A protein surface that mixes greasy side chains, charges and exposed backbone poses an awkward problem: a binder must cover the nonpolar parts without leaving polar groups stranded away from water. The surface here belongs to a chorismate--pyruvate lyase family protein from Catenovulum sediminis, and the binder is a nanobody. All structures and binding effects described are computed, and none is measured.

Target sequence: MTFPVGDSANWQPKIDAPEIVLDWLLDPASLTAKLKSMYCNFSVQVLGQCWLTDHNKITNSVFSCSEYLVREVLLICNQQAMVYAHTCIPKTSLTQENLFLTELGTQPLGEALFARPDMRRTNIELAIIPDTSRIYKFASQLSSEGNLQSKQLYGRRSIFELNQSPLSVAEIFLPTSPLYNR

Starting nanobody: QVQLVESGGGLVQAGGSLRLSCAASGRTFSNDVMAWFRQAPGKEREFVAAVLGGDLTVYADSVKGRFTISRDNAKNTVFLQMNSLKPEDTAVYYCAAVRNFERVRDRDEYDYWGQGTQVTVSS

A model of the two together, with the target as the first chain:
């Protein structure tokens, strides 16, 4: 799979999903903190971080900016990829105070965001990830079985603000994620 | 075949100015991070400045306010305007480029490098 994978999905205020799934998707707390509390080993694998000069079908940006910093990671818990995260930061949001976003390395973005007292989550949207999408195909390639047997995947996309400068974070829960367990 | 070629170095008195240029060829670099690094004798190569896109800039603390990085995407060229030069700015200056990076200031991120141009600031 060529990077970026993208965050292109049918993002909506509401979706039809089991209550257990909705509880995970709508949880306002830091996902990073939640996963760290549940698992002994947590790490971030950076799939890519690059500058994009145009909007395309791979990245479905909510912003009217022509230039973005895009960061894609896997959240790894106990050696299993649990979440694919796609962060989109418009150029106008990379103010002097926010340039640390170009220096994260393997630091979890959620950890950096929730440490900021000026951070707000201003919107959250949900999606059912269709099995024909780039995201679903990527998730299938990560599976030890090589396919997902048409299992339904879910994601959320949050808009965060740092001192009134917005960025988006899409989080797609991979099949190993606990929200799919009973 | 990608090449980065620096020019504009030389000898200058303290307090003076120089403008460095880096001509990029072999492909378009408009989506790349373009950066300047420098290496003084006996020291490691250190970050000076970077430009992302057309005008988003990052500077080392030691040069902020004195140096200005800019780029002309139509000419595939990046510039470093160096004002209020100090003897401590004496170094070989290198142009560098990368598309996919984790830390913009980290020299190990950069895929392409020029051969360097000498800047000497006399007191």

Numbering runs sequentially along each chain rather than by an antibody scheme. Each mutant is made from, and compared with, the best design so far, called the incumbent.

## Mutant 1: E102I

In the binder's CDR3 loop, Glu102 rests against the target's Val46. Does a hydrophobic isoleucine suit that neighbor?

Prediction: The mutant binds far worse, with no reliable pose. Isoleucine branches close to the backbone and lacks a polar tip, so it may fit poorly where a flexible, charged chain lay.

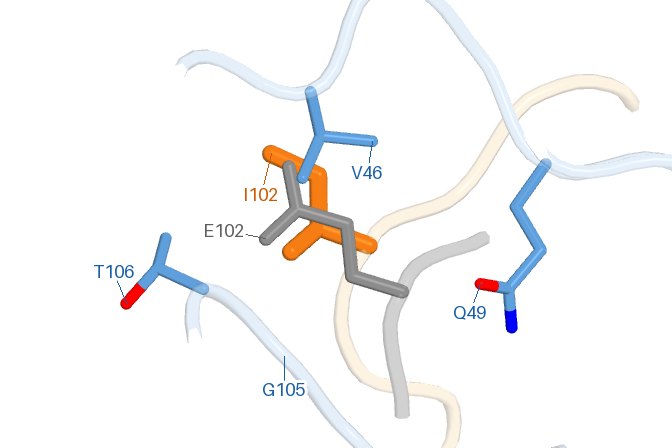
E102I near target Val46, Gln49, Gly105 and Thr106, with the old side chain gray, the new one orange and target residues blue. These views use one predicted model apiece and draw its polar contacts as dashes; the discussion ignores those that don't recur across predictions.

## Mutant 2: R103K/V104N

Binder Arg103 lies against target Glu103 and Gly105. Binder Val104 touches target Thr102, and their backbones share a hydrogen bond. What happens with lysine and asparagine here?

Prediction: Binding is worse, and the pose is uncertain. Losing arginine's broad end or valine's nonpolar surface could loosen this stretch, but the pair cannot be separated.

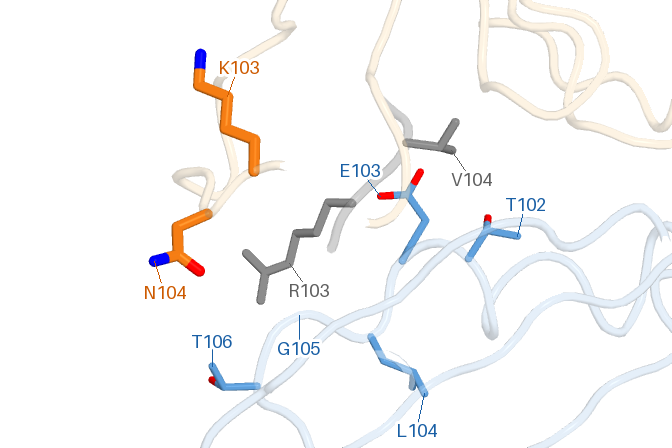
R103K/V104N laid onto the earlier pose, beside target Thr102 through Thr106.

## Mutant 3: D55Y/R105S

Asp55, in CDR2, forms a salt bridge with target Lys91 but sits near the like-charged Glu67. Binder Arg105 packs against target Glu103, with a salt bridge and a backbone hydrogen bond. How do neutral replacements fare?

Prediction: This pair binds worse and cannot be placed with confidence. Giving up the salt bridges may cost more than relieving the repulsion gains, though either edit could be responsible.

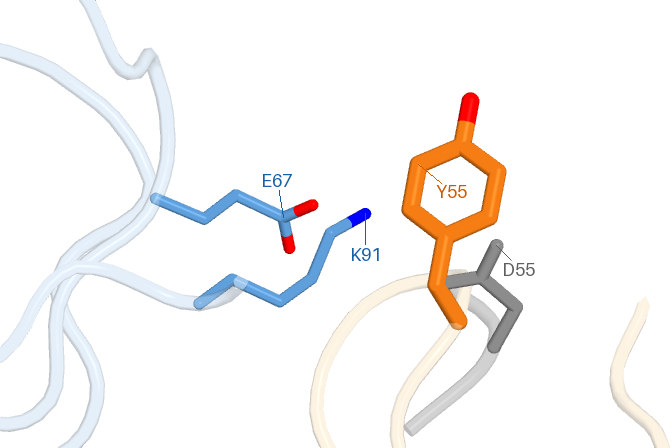
D55Y laid onto the earlier pose, with target Glu67 and Lys91.

## Mutant 4: L52V

Leu52 of CDR2 packs against the target's Trp51. What does shortening it to valine do?

Prediction: The mutant binds better and becomes the incumbent. Val52 only grazes Trp51, and binder Leu56 loses its contact with that ring, while binder Phe101 gains one with target Thr102. The loops may settle differently, but the contacts do not clearly explain the gain.

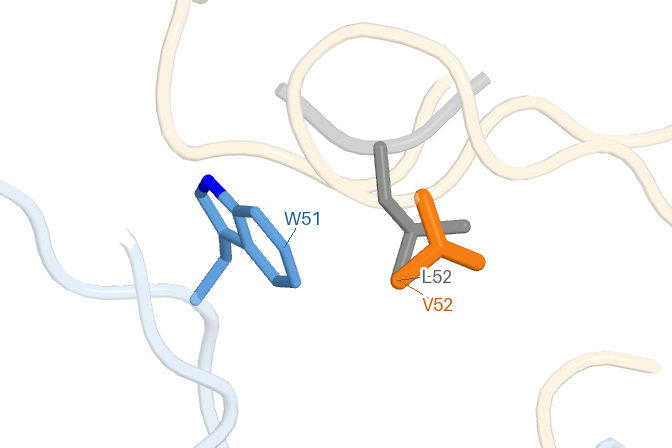
L52V beside target Trp51.

## Mutant 5: V52F/V58T

Val52 now has little contact with target Trp51, and binder Val58 leans on target Leu99. How does an aromatic ring at one position combine with a hydroxyl at the other?

Prediction: Binding is better, and both edits carry forward. Phe52 reaches target Trp51 and Thr102, while Thr58 just brushes Leu99. Binder Leu56 leaves Leu99 for Trp51 and Lys91, and Asp55 comes near Glu67 again. Fuller coverage of the tryptophan is a plausible cause, though neither edit earns the credit alone.

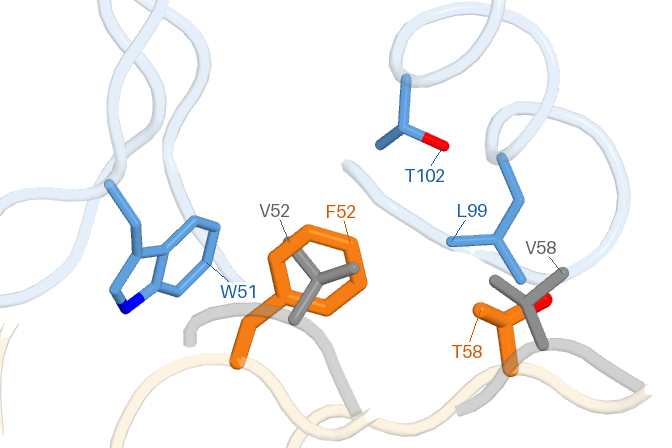
V52F/V58T with target Trp51, Leu99 and Thr102.

## Mutant 6: F101D

Phe101 of CDR3 packs on target Gln49 and Leu69, and its backbone hydrogen-bonds to that of Gln49. Can aspartate take its place?

Prediction: Far worse binding results, with no dependable pose. Aspartate could still make the backbone bond, so the likely trouble is a short, charged group replacing a ring against nonpolar surface.

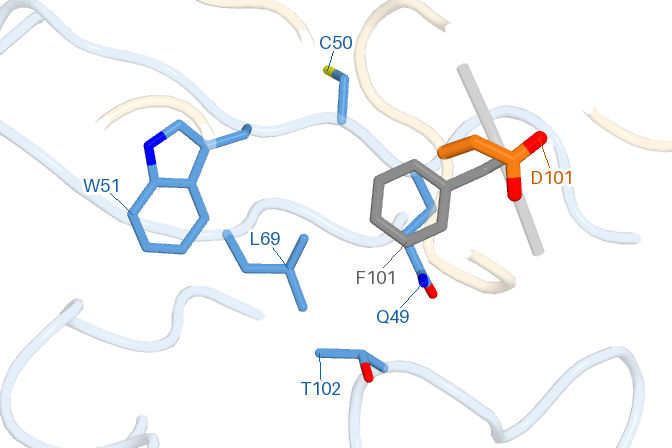
F101D laid onto the earlier pose, among target Gln49, Cys50, Trp51, Leu69 and Thr102.

## Mutant 7: G54R

Gly54 of CDR2 hydrogen-bonds through its backbone to target Glu67. What follows from adding a long, positive side chain?

Prediction: The mutant binds better and takes over as incumbent. Arg54 keeps the backbone bond, though it approaches the like-charged target Lys91. Its charge may offset the repulsion between binder Asp55 and Glu67, but no new salt bridge appears in this model.

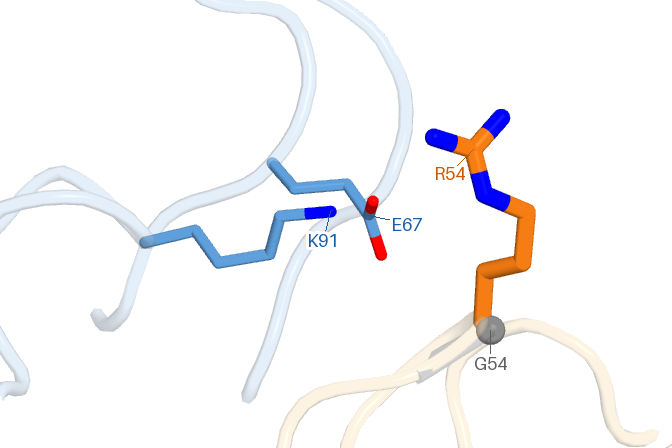
G54R with target Glu67 and Lys91.

## Mutant 8: L56A

Binder Leu56 nestles among target Trp51, Lys91 and Leu94. Is alanine's methyl group enough?

Prediction: Binding is far worse, and no trustworthy pose emerges. Alanine is probably too short to span these side chains, leaving a gap in the hydrophobic contact.

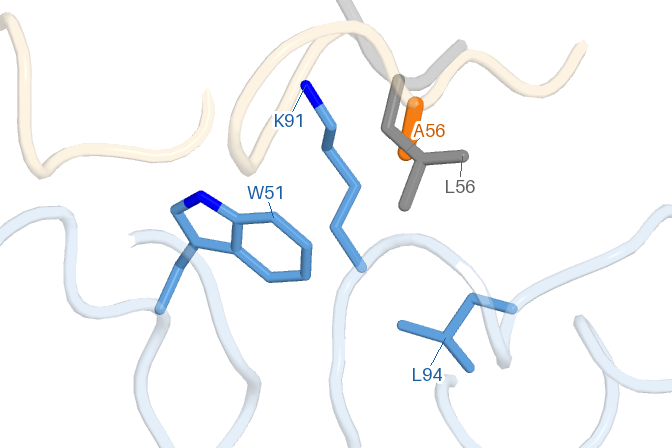
L56A laid onto the earlier pose, with target Trp51, Lys91 and Leu94.

## Mutant 9: N100H/E102K

Binder Asn100 hydrogen-bonds to the backbone of target Gln49. Glu102 touches target Val46 and Gly105, sharing a backbone hydrogen bond with the latter. What do a ring and a charge reversal bring?

Prediction: Together they bind better, giving a new incumbent. His100 trades the hydrogen bond for packing on target Phe3 and Cys50, and binder Arg99 also reaches Cys50. Lys102 keeps glutamate's contacts, which suggests that a long, flexible chain with a charged tip serves here with either sign. The added packing may explain the gain, but neither edit is tested alone.

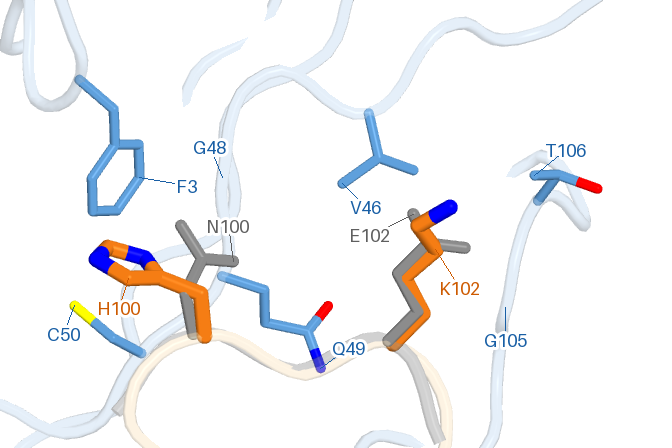
N100H/E102K with target Phe3, Val46, Gln49, Cys50 and Gly105.

## Mutant 10: F52L

Binder Phe52 covers target Trp51 and Thr102. What changes if the original leucine returns?

Prediction: Binding is about the same, and the incumbent keeps Phe52. Leucine still packs on Trp51 but misses Thr102. Apparently neither the aromatic ring nor that extra contact is essential in this setting.

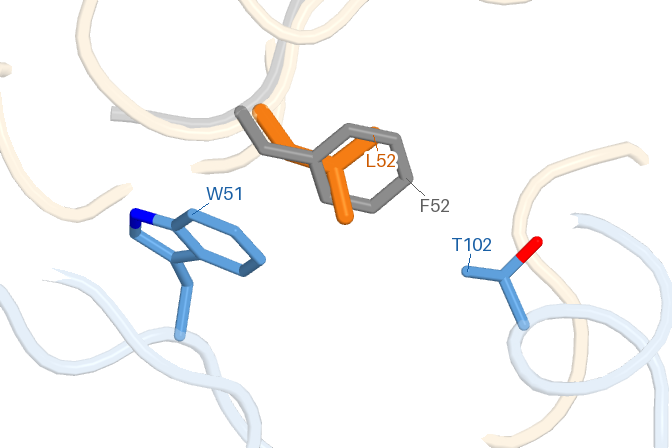
F52L with target Trp51 and Thr102.

## Mutant 11: R54K

In the incumbent's current model, Arg54 has a salt bridge to target Glu67 as well as its backbone hydrogen bond. How does lysine compare?

Prediction: There is little difference, so Arg54 stays. Lys54 keeps the backbone bond without the salt bridge, and binder Arg103 gains a hydrogen bond to the backbone of target Glu103. A nearby positive charge may matter more than an exact pairing.

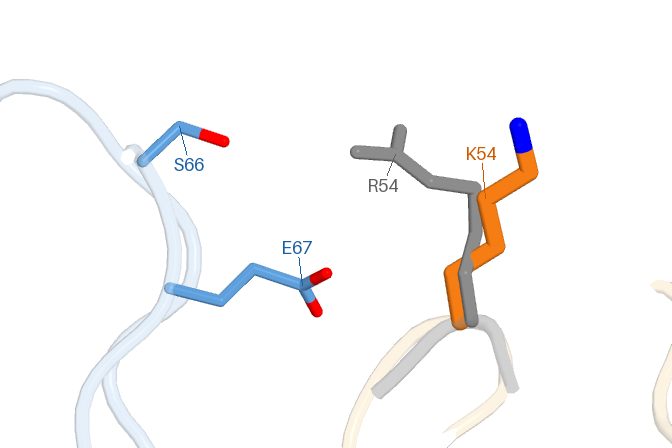
R54K beside target Ser66 and Glu67.

## Mutant 12: F101S

Binder Phe101 now contacts target Gln49, Leu69 and Thr102, and retains its backbone bond to Gln49. Does a small, neutral serine work?

Prediction: The mutant binds far worse, and its placement is unreliable. Since serine and aspartate both fare badly, the lost nonpolar bulk is a likelier cause than charge alone.

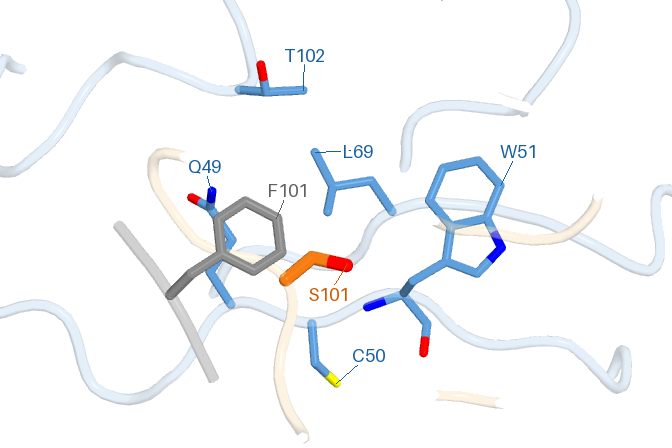
F101S laid onto the earlier pose, among target Gln49, Cys50, Trp51, Leu69 and Thr102.

## Mutant 13: N31Q/G53R

Asn31 of CDR1 hydrogen-bonds to target Thr53. Gly53 of CDR2 makes only faint contact with target Trp51, Thr53 and Glu67. What do longer side chains do here?

Prediction: Binding becomes far worse, with no convincing pose. Arginine may crowd the interface, or glutamine may misplace the hydrogen bond.

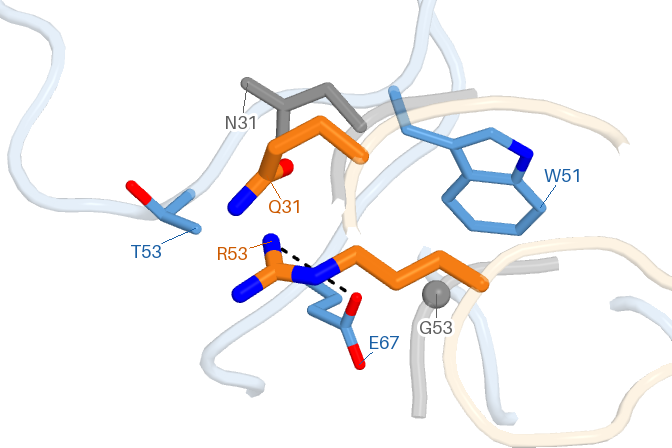
N31Q/G53R with target Trp51, Thr53 and Glu67.

## Mutant 14: G53W

This time binder Gly53 changes alone. How does tryptophan fare where glycine skims target Trp51, Thr53 and Glu67?

Prediction: It binds far worse. Trp53 does pack on target Trp51 and Lys91, and binder Arg105 gains a salt bridge to Glu103. However, binder Leu56 loses Trp51, while Arg54 and Asp55 part from Glu67, breaking the Arg54 backbone bond. Bulk here seems to dislodge CDR2, which would also fit the arginine result.

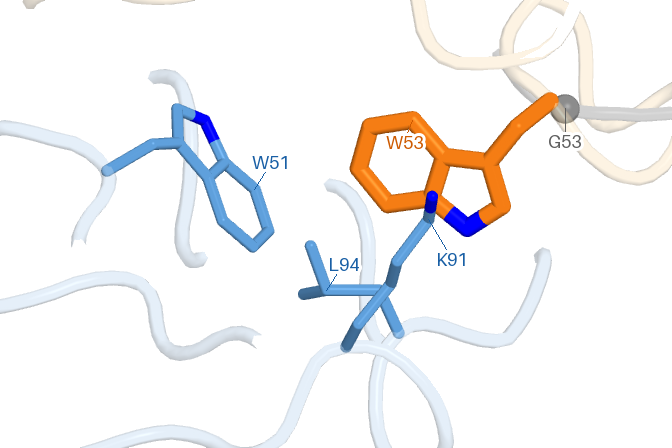
G53W with the old binder laid onto the new pose, beside target Trp51, Lys91 and Leu94.

## Mutant 15: F52Y/R103N

Binder Phe52 packs on target Trp51 and Thr102, and Arg103 lies along target Glu103, Leu104 and Gly105. What comes of adding a hydroxyl to the first and shortening the second?

Prediction: Binding is far worse. Tyr52 keeps its packing and hydrogen-bonds to Thr102, Asn103 bonds to the backbone of Glu103, and binder Arg105 gains a salt bridge there. Yet Asn103 no longer reaches Leu104 or Gly105, binder Val104 and Arg105 lose their backbone bonds to Glu103, and Arg99 leaves target Cys50. The new polar contacts may not repay a loosened CDR3, though either edit could be the cause.

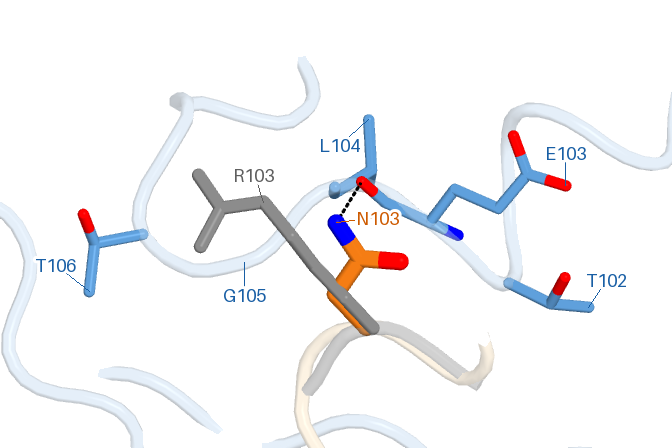
R103N beside target Thr102 through Thr106.

## The overall best design

Mutant 9 is the best overall, differing from the start by L52F/G54R/V58T/N100H/E102K. It is predicted to bind far better than the starting nanobody, and its modelled interface is confident.

Final sequence: QVQLVESGGGLVQAGGSLRLSCAASGRTFSNDVMAWFRQAPGKEREFVAAVFGRDLTTYADSVKGRFTISRDNAKNTVFLQMNSLKPEDTAVYYCAAVRHFKRVRDRDEYDYWGQGTQVTVSS

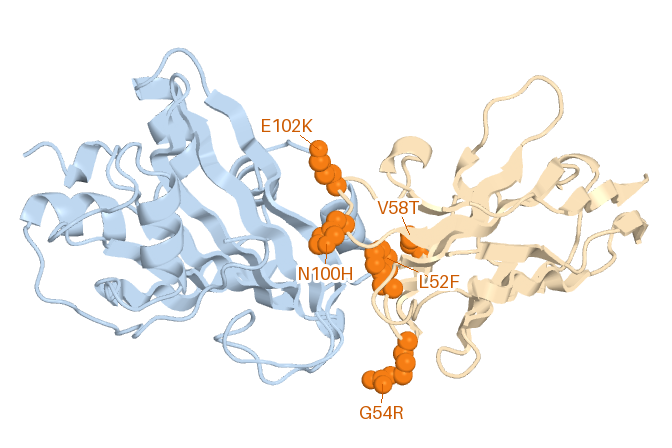
The final complex, with the target pale blue, the binder pale orange and side chains that differ from the start as orange spheres.

## What this target wants

The predictions favor substantial hydrophobic side chains at two binder positions: Phe101 against target Gln49, Leu69 and Thr102, and Leu56 among Trp51, Lys91 and Leu94. Position 52 is more forgiving, with phenylalanine and leucine serving about equally beside Trp51.

Near target Glu67, they favor arginine or lysine at binder position 54, next to a glycine at 53. In CDR3, they favor His100 against target Phe3 and Cys50, together with a long, flexible Lys102 along Val46 and Gly105. Binder Asn31, Asp55, Arg103, Val104 and Arg105 are worth keeping, although the evidence comes only from paired edits.

The models argue against shrinking Leu56, putting a small polar residue at 101, placing isoleucine at 102 or adding bulk at 53. A new contact is a poor trade when it costs the backbone hydrogen bonds that hold the loops against the target.